Substitutions in an antibody Fv against a heavy-metal-associated domain-containing protein

The target was a heavy-metal-associated domain-containing protein from a Vallitaleaceae bacterium: MKRIVYKVDGIRNGTEKIQMKKALEKVTGVQEIAIDRVDSSIDIKYNPPATEDAITDTIESTGHEIKGESSDDSIVGGLDTNA

The starting Fv had a heavy chain (HC) and a light chain (LC), each numbered sequentially: VH: EVQLVQSGPELKKPGASVKVSCKASGYIFTDHKINWVRQAPGQGLEWMGWIHAILDKSTYADDFKGRFVFSLDTSVSTAYLQISSLKAEDTAVYYCERGRNLDNWGQGTLVTVSS VL: DIQVTQSPSSLSASVGDRVTITCITSTDVGSKLNWYQQKPGKVPKLLISGASTLQPGVPSRFSGSGSGTDFTLTISSLQPEDVATYYCLQRQPLLPTFGQGTKVEIK

The predicted pose of the binder on its target:
């Protein structure tokens, strides 16, 4: 199981949170979604065939800008992935 | 491997309609949006909009609100661009493209509109 | 909508010359700017994503720089096969916008 956390431009209300969650649930292979409106973060656990490309496509298509990301399965250690 | 294969060239008269197809393979069709991009002869690239099956949503750039309609047939992994009331200025190559970075392009479909 | 101004609109240079093309966006887009090459009669090809990330298979003479509103594509030593029109694309927010293109020719 892979995990990634995205920071976004802000989730302004409960309706946006529900819309985001419903969209991400439909991405094939997404297992768990935790959305934190205060932290403006989306924590996703997923298996193949889900990809970061499909997940980020979905997030952006709901009208949100991705500001940064971090991943437990990345070997890009020493690089700042929080942008 | 991701592939987008578009329908062949079209020759139409003003006032007709055209439907360009874009068949996708090599990925889960419904998990990604399809963009449409126009290029008139000798001109630059214009982003027209996108359609996304999961979101059941289409977004059109301002210049393409009206006569341009995007649709999908998920059973055959195919996106469509329909242009109604064709005008001479609609003569262009129309590209479909998959992804948020516009990095996977179809080969383009030339639509020629002349009387 | 975010406007993208690309310059120059065309240029002519000799083989081996250093070529620079610029894009300026009306709004801060961070690093969300891509560069494309379109050779005559071909589909566009992504060269650089995220302002500076060179795509696989793209020759190292291509590089990108910039952030915010000012972006540059550089060809360090122009080759005959680089004759093409180059486009920048801002992809933030949801509504991407292409620059108008820069036609590069060999003199």
């Amino acid at each position: 199981m892979k995990r990634i956390v995205y920071k976004v431009d802000g989730i302004r209300n409960g309706t946006e949170k529900i819309q985001m969650k419903k969209a991400l649930e439909k991405v094939t292979g997404v297992q768990e979604i935790a959305i934190d409106r205060v932290d403006s973060s989306i924590d996703i656990k997923y298996n193949p065939p889900a990809t970061e490309d499909a997940i980020t496509d979905t997030i952006e298509s709901t009208g949100h800008e991705i500001k940064g990301e971090s991943s437990d399965d990345s070997i890009v250690g020493g690089l700042d992935t929080n942008a | 491997e991701v592939q987008l294969v578009q329908s062949g060239p079209e020759l139409k008269k003003p006032g007709a309609s055209v439907k360009v197809s874009c068949k996708a393979s090599g990925y889960i069709f419904t998990d990604h949006k399809i963009n449409w991009v126009r290029q008139a002869p000798g001109q630059g690239l214009e982003w027209m909009g996108w359609i996304h099956a999961i979101l059941d949503k289409s977004t059109y750039a301002d210049d393409f609100k009206g006569r341009f309609v995007f649709s999908l047939d998920t059973s055959v992994s195919t996106a469509y661009l329909q242009i109604s009331s064709l005008k001479a200025e609609d003569t262009a190559v129309y590209y479909c493209e998959r992804g948020r970075n516009l990095d996977n392009w179809g080969q383009g479909t030339l639509v020629t509109v002349s009387s | 909508d975010i406007q993208v101004t690309q310059s120059p609109s065309s240029l002519s240079a000799s083989v081996g010359d250093r070529v620079t093309i610029t894009c300026i966006t009306s709004t801060d887009v961070g690093s969300k700017l891509n560069w494309y090459q379109q050779k005559p009669g071909k589909v566009p090809k992504l060269l650089i994503s995220g302002a500076s990330t060179l795509q696989p298979g793209v020759p190292s003479r291509f590089s990108g720089s910039g952030s915010g509103t000012d972006f540059t594509l550089t060809i360090s030593s122009l080759q005959p096969e680089d004759v093409a029109t180059y486009y920048c694309l801002q992809r933030q927010p949801l509504l991407p916008t292409f620059g108008q293109g820069t036609k590069v020719e060999i003199k």

All structures and outcomes described here were predicted by computation, and none was tested by experiment.

The first candidate put tyrosine in place of HC Leu55, arginine in place of HC Lys57 and lysine in place of HC Arg100. On the target, the leucine had rested against Ser61, the original lysine had grazed it, and the arginine had lain along Thr56, Asp57 and Glu60, forming a salt bridge with Glu60. The predicted effect was strongly negative. No reliable pose emerged, so the cause could not be traced.

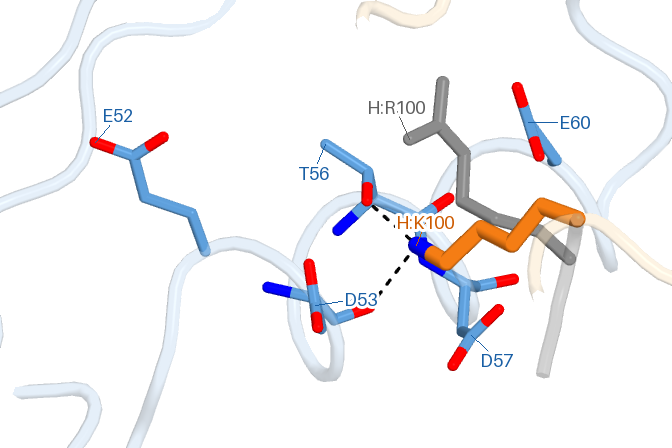
Lysine (orange) in place of HC Arg100 (gray), with target residues including Thr56, Asp57 and Glu60 (blue). Each close-up shows one of several predicted models, with close polar atoms joined by dashes; the description keeps to bonds found in a majority of the models.

Next came valine in place of HC Ile28, which touched target Thr28 and Pro49, and phenylalanine in place of HC His32, which touched target Asp53 and Ala54. The pair was predicted to be advantageous, and this candidate became the current lead. Valine kept the same partners, while phenylalanine also reached target Asp57. The HC Arg100 backbone gained a hydrogen bond to that aspartate, and LC Lys32 lost one to the backbone of target Ile66. The larger ring may have seated better on the helix, though neither substitution was tested alone.

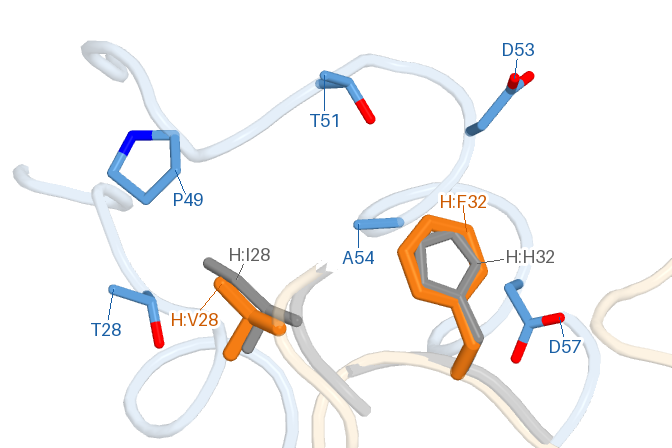
Phenylalanine in place of HC His32 and valine in place of HC Ile28, with target Thr28, Pro49, Asp53, Ala54 and Asp57.

Lysine in place of HC Arg100 was then tried alone. Besides its packing and salt bridge, the arginine now hydrogen-bonded to target Thr56 and, through its backbone, to Asp57. The substitution was predicted to be harmful. Lysine preserved the salt bridge and the bond to target Thr56, but lost the backbone bond and the packing against Thr56 and Glu60. Positive charge alone was apparently insufficient.

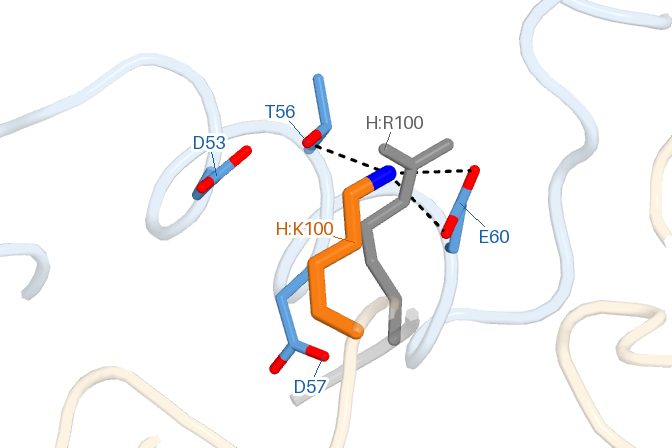
Lysine in place of HC Arg100, beside target Asp53, Thr56, Asp57 and Glu60.

Aspartate in place of HC Arg100 reversed the charge facing target Thr56, Asp57 and Glu60. Its predicted effect was negative. The aspartate gave up the arginine's contacts and lay against target Asp53, where repulsion between the carboxylates probably added to the cost.

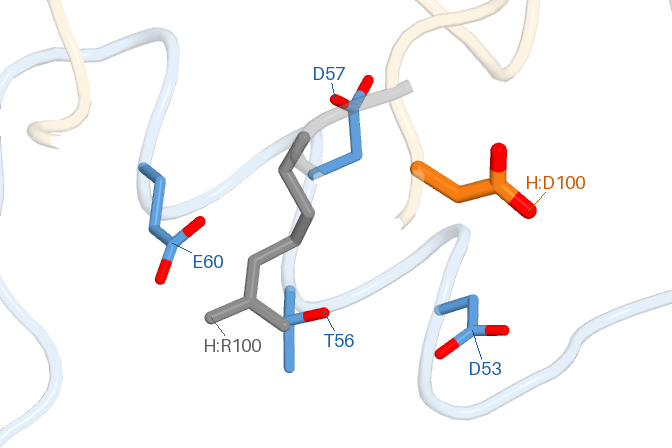
Aspartate in place of HC Arg100, beside target Asp53, Thr56, Asp57 and Glu60.

Another candidate had glutamate in place of LC Gln92, which only brushed target Glu65. It was predicted to be tolerated, with no real gain, and the current lead stood. The new carboxylate sat near that of target Glu65, but so marginal a contact may have left room for water to screen the like charges.

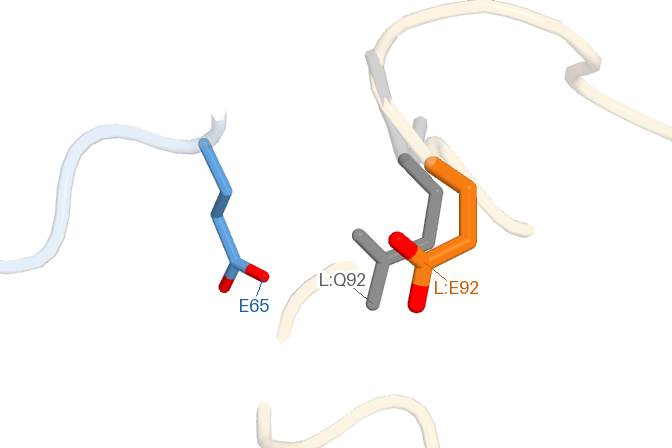
Glutamate in place of LC Gln92, near target Glu65.

Isoleucine in place of HC Val28 was combined with alanine in place of HC Gly99. The valine had touched target Thr28 and Pro49, and the glycine had just reached Asp57. The combination was predicted to be severely damaging, and no dependable complex was modelled. Since isoleucine had been accommodated in the starting design, suspicion fell on the alanine, whose methyl group may have crowded the interface or altered the loop.

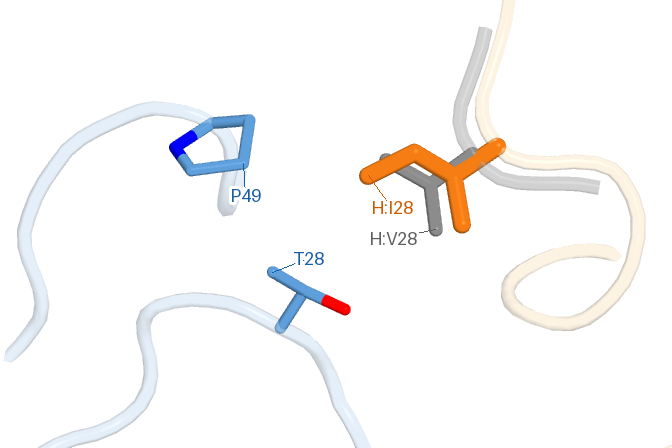
Isoleucine in place of HC Val28, with target Thr28 and Pro49.

The next candidate carried tyrosine in place of HC Val28, asparagine in place of HC Arg100 and isoleucine in place of LC Lys32. The valine had met target Thr28 and Pro49, the arginine had spanned Thr56, Asp57 and Glu60, and the lysine had formed a salt bridge with Glu65. Together they were predicted to be harmful. Tyrosine and isoleucine retained the packing partners and asparagine hydrogen-bonded to target Glu60, but the salt bridges from these positions disappeared, as did the backbone bond to Asp57. Any of these losses could have contributed.

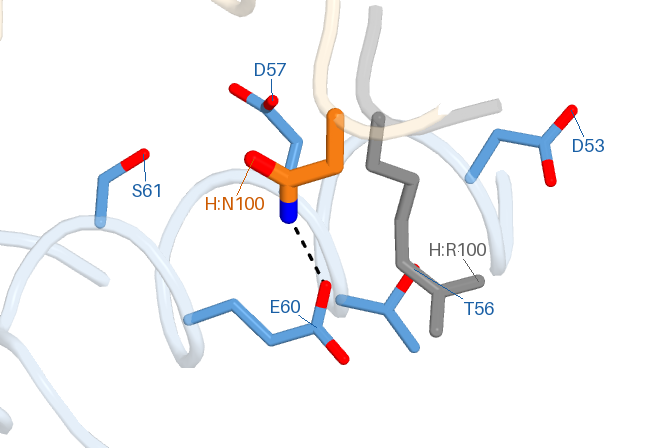
Asparagine in place of HC Arg100, with target Thr56, Asp57 and Glu60.

Glycine in place of HC Phe32 came with tyrosine in place of LC Lys32. The phenylalanine had covered target Asp53, Ala54 and Asp57, while the lysine had paired with Glu65. The predicted effect was negative. Tyrosine hydrogen-bonded to target Glu60 and the Ile66 backbone, but glycine scarcely reached Asp57, and HC Arg100 lost its backbone bond there. The new contacts seemingly did not make up for the missing ring and salt bridge.

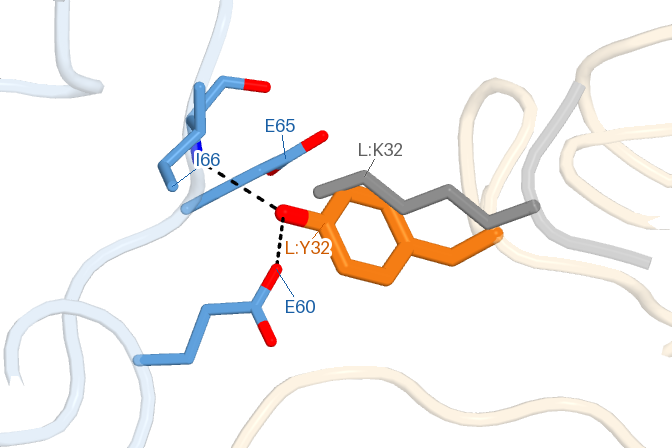
Tyrosine in place of LC Lys32, with target Glu60, Glu65 and Ile66.

Proline in place of HC Phe32, methionine in place of HC Ile54 and lysine in place of HC Arg100 followed. The phenylalanine and arginine had lined the target helix bearing Asp57, and the isoleucine had touched target Ala23, Lys26 and Val27. This set was predicted to be very harmful and yielded no trustworthy pose. Lysine had already been unfavorable alone, and proline may also have distorted its loop.

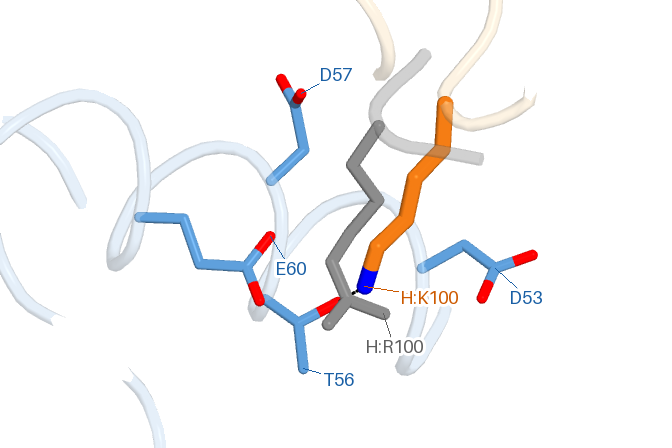
Lysine in place of HC Arg100, near target Asp53, Thr56, Asp57 and Glu60.

Histidine in place of LC Arg91 altered a residue that formed a salt bridge with target Glu60. This single substitution was predicted to be highly damaging. Histidine made no lasting contact with the target, probably because it was too short, and too seldom charged, to pair with the glutamate.

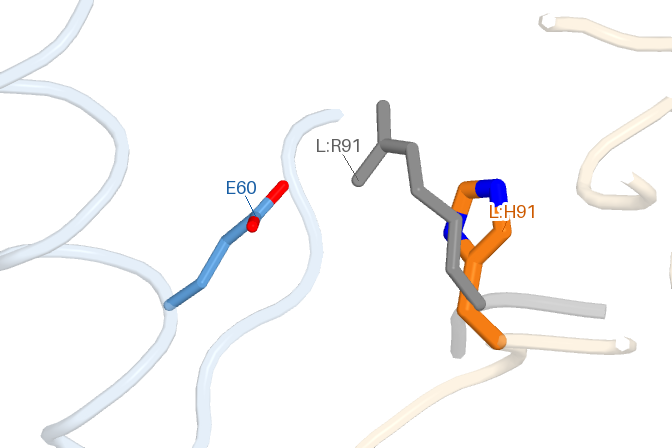
Histidine in place of LC Arg91, with target Glu60.

Arginine in place of HC Lys33 came next. The lysine had held target Asp57 through a salt bridge and a backbone hydrogen bond, and had also hydrogen-bonded to Ser61. The predicted effect was strongly positive, making this the current lead. Arginine kept the same interactions, and LC Leu94 gained contact with target Ser61. So small a change in contacts did not explain the large gain, although the broad guanidinium group may have offered better bonding geometry.

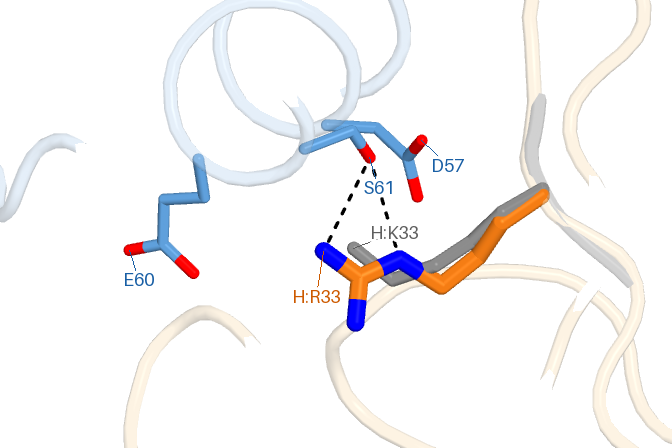
Arginine in place of HC Lys33, with target Asp57, Glu60 and Ser61.

The following candidate had threonine in place of HC Leu55, asparagine in place of HC Lys57 and isoleucine in place of LC Leu94. Both leucines had touched target Ser61, the LC one also reaching Gly63, and the lysine had hydrogen-bonded to the Ser61 backbone. A large negative effect was predicted. Threonine and asparagine both hydrogen-bonded to target Ser61, yet HC Arg33 lost its own bond there, isoleucine touched only target Gly63, and LC Pro93 left target His64. The fit around the serine may have mattered more than an added polar partner.

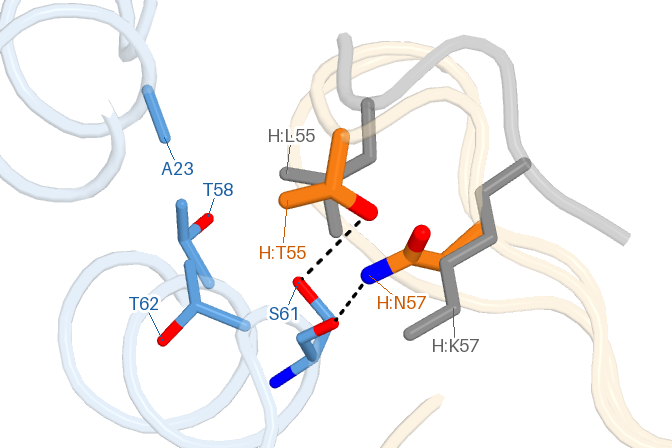
Threonine in place of HC Leu55 and asparagine in place of HC Lys57, with target Ala23, Thr58, Ser61 and Thr62.

Serine in place of LC Leu94, the neighbor of target Ser61 and Gly63, was examined alone. It was predicted to be severely harmful. The new serine found no stable partner, and LC Pro93 again lost target His64, although HC His52 gained contact with target Ser61. Leucine's nonpolar bulk probably helped to seat this LC loop at the end of the target helix.

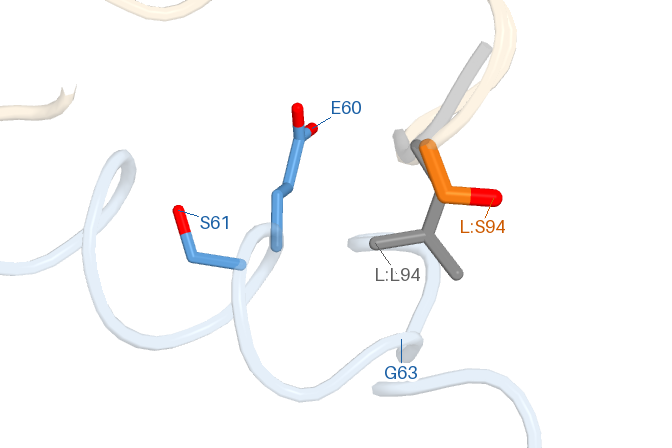
Serine in place of LC Leu94, with target Glu60, Ser61 and Gly63.

Serine in place of HC Phe32 changed the residue lying over target Asp53, Ala54 and Asp57. The substitution was predicted to be damaging. Serine only skimmed target Asp57 and the HC Arg100 backbone bond to it vanished, despite new contacts from HC Asp31 and HC Arg33. That bond had also been absent with histidine or glycine here, suggesting that the phenyl ring supported it.

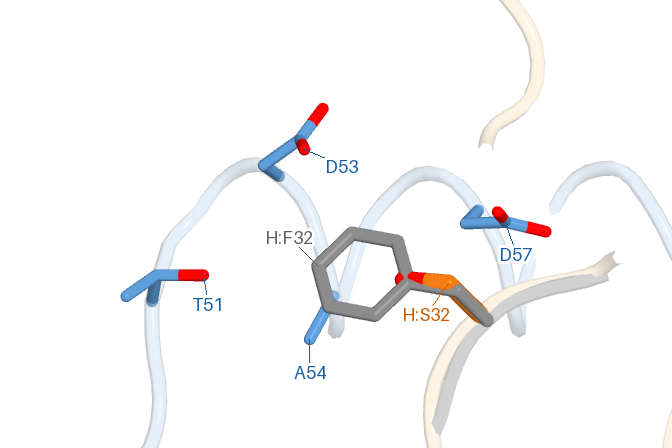
Serine in place of HC Phe32, with target Asp53, Ala54 and Asp57.

Asparagine in place of HC Asp31 was joined by asparagine in place of HC Arg100 and isoleucine in place of LC Leu95. The aspartate had touched target Val27 and hydrogen-bonded to the Thr28 backbone, the arginine had engaged Thr56, Asp57 and Glu60, and the leucine had made no persistent contact. The set was predicted to be helpful and was carried into the current lead. HC Asn31 added packing against target Thr28 and Ala54, while LC Ile95 remained out of contact. HC Asn100 hydrogen-bonded to target Glu60 and, unlike in its earlier appearance, kept the backbone bond to Asp57. Removing a negative charge near an acidic surface may have helped, but no substitution was isolated.

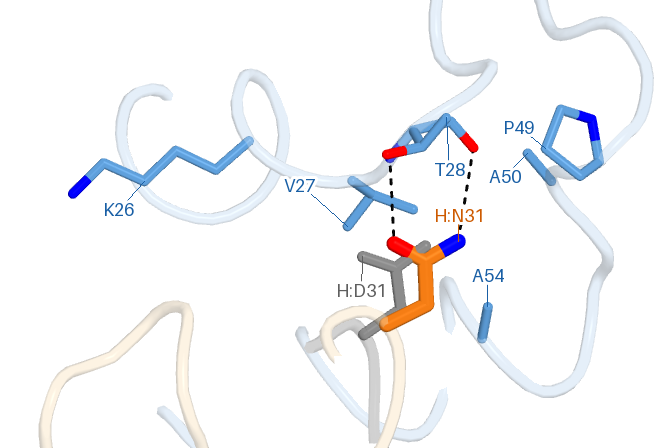
Asparagine in place of HC Asp31, with target Val27, Thr28 and Ala54.

Glycine in place of HC Phe32, isoleucine in place of HC Leu55 and glycine in place of LC Lys32 were tried together. The old residues had respectively covered target Asp53, Ala54 and Asp57, touched Ser61 and Thr62, and paired with Glu65. The predicted effect was negative. The glycines made little or no contact, isoleucine kept only target Ser61, and HC Asn100 lost its backbone bond, consistent with earlier removals of the ring.

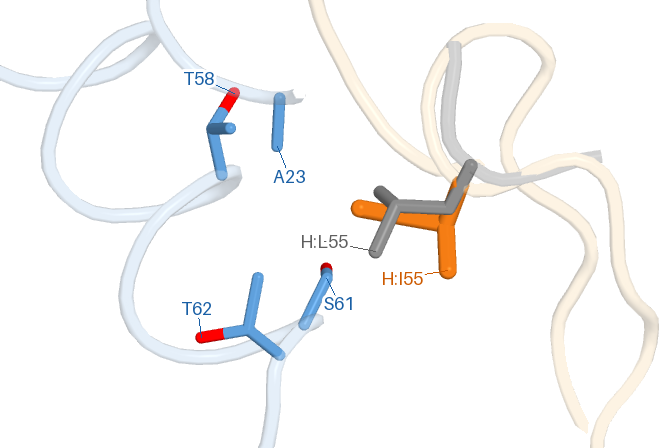
Isoleucine in place of HC Leu55, with target Ala23, Thr58, Ser61 and Thr62.

A further candidate put glycine in place of HC Arg33, asparagine in place of HC Gly99 and leucine in place of LC Pro93. The arginine had bonded to target Asp57 and Ser61, the original glycine had grazed Asp57, and the proline had rested against Glu60, His64 and Glu65. These substitutions were predicted to be highly damaging. No pose could be assigned with confidence, so loss of the arginine's bonds remained just one plausible cause.

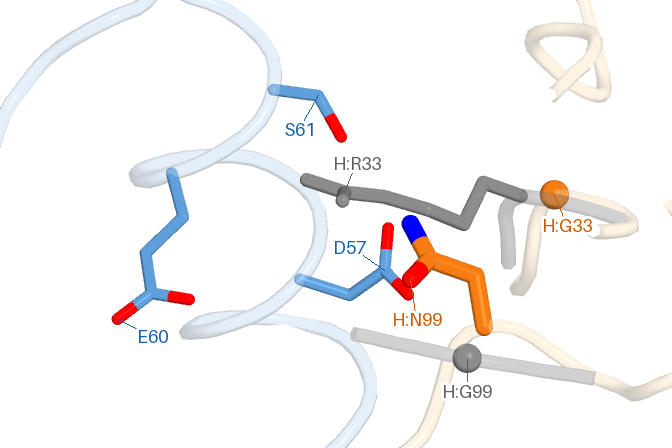
Glycine in place of HC Arg33 and asparagine in place of HC Gly99, laid onto the current lead's pose beside target Asp57, Glu60 and Ser61.

Glutamine in place of HC Trp50, asparagine in place of HC Leu55 and tyrosine in place of LC Leu94 changed residues that all touched target Ser61, with the leucines also reaching Thr62 and Gly63 respectively. The predicted effect was strongly negative, and the binding arrangement was left uncertain. Disruption of the nonpolar surroundings of the serine was a possible reason.

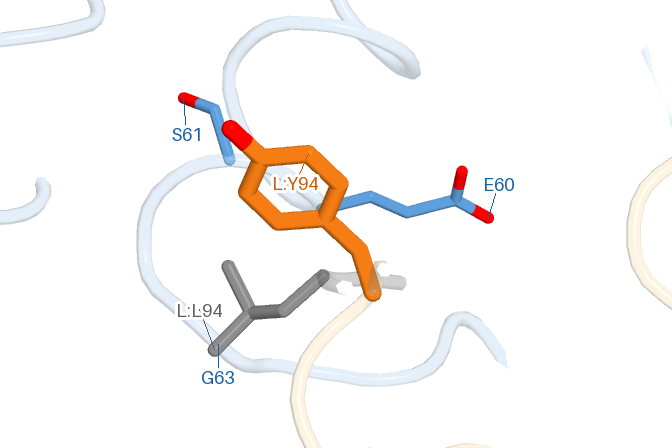
Tyrosine in place of LC Leu94, with target Glu60, Ser61 and Gly63.

The best design overall carried HC Val28, Asn31, Phe32, Arg33 and Asn100, together with LC Ile95. It had a confidently modelled interface and was predicted to be far better than the start: VH: EVQLVQSGPELKKPGASVKVSCKASGYVFTNFRINWVRQAPGQGLEWMGWIHAILDKSTYADDFKGRFVFSLDTSVSTAYLQISSLKAEDTAVYYCERGNNLDNWGQGTLVTVSS VL: DIQVTQSPSSLSASVGDRVTITCITSTDVGSKLNWYQQKPGKVPKLLISGASTLQPGVPSRFSGSGSGTDFTLTISSLQPEDVATYYCLQRQPLIPTFGQGTKVEIK

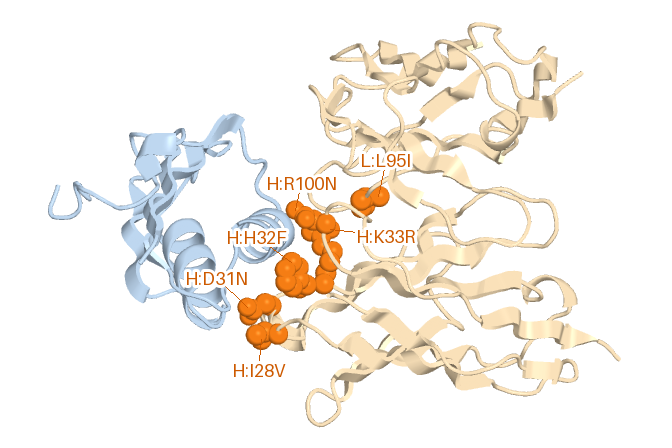
The final complex, with the target pale blue, the binder pale orange and the side chains that differ from the start as orange spheres.

Taken together, the predictions favored a binder that met the target's acidic helix with long, basic side chains at particular sites: arginine at HC 33 for target Asp57 and Ser61, and arginine at LC 91 for target Glu60. At HC 100, the better designs had arginine or asparagine with a backbone hydrogen bond to target Asp57, so charge there appeared dispensable in a suitable setting. The predictions also favored nonpolar bulk, with phenylalanine at HC 32 over target Asp53, Ala54 and Asp57, and leucine at LC 94 against target Ser61 and Gly63. Support for HC Asn31, Trp50, Leu55 and Gly99, and for LC Lys32, was less direct because it came only from combined substitutions.

The choices to avoid were aspartate or lysine at HC 100, histidine at LC 91, and small side chains at HC 32 or LC 94. New hydrogen bonds did not rescue the candidates that gave up the phenyl ring or the leucine packing around target Ser61.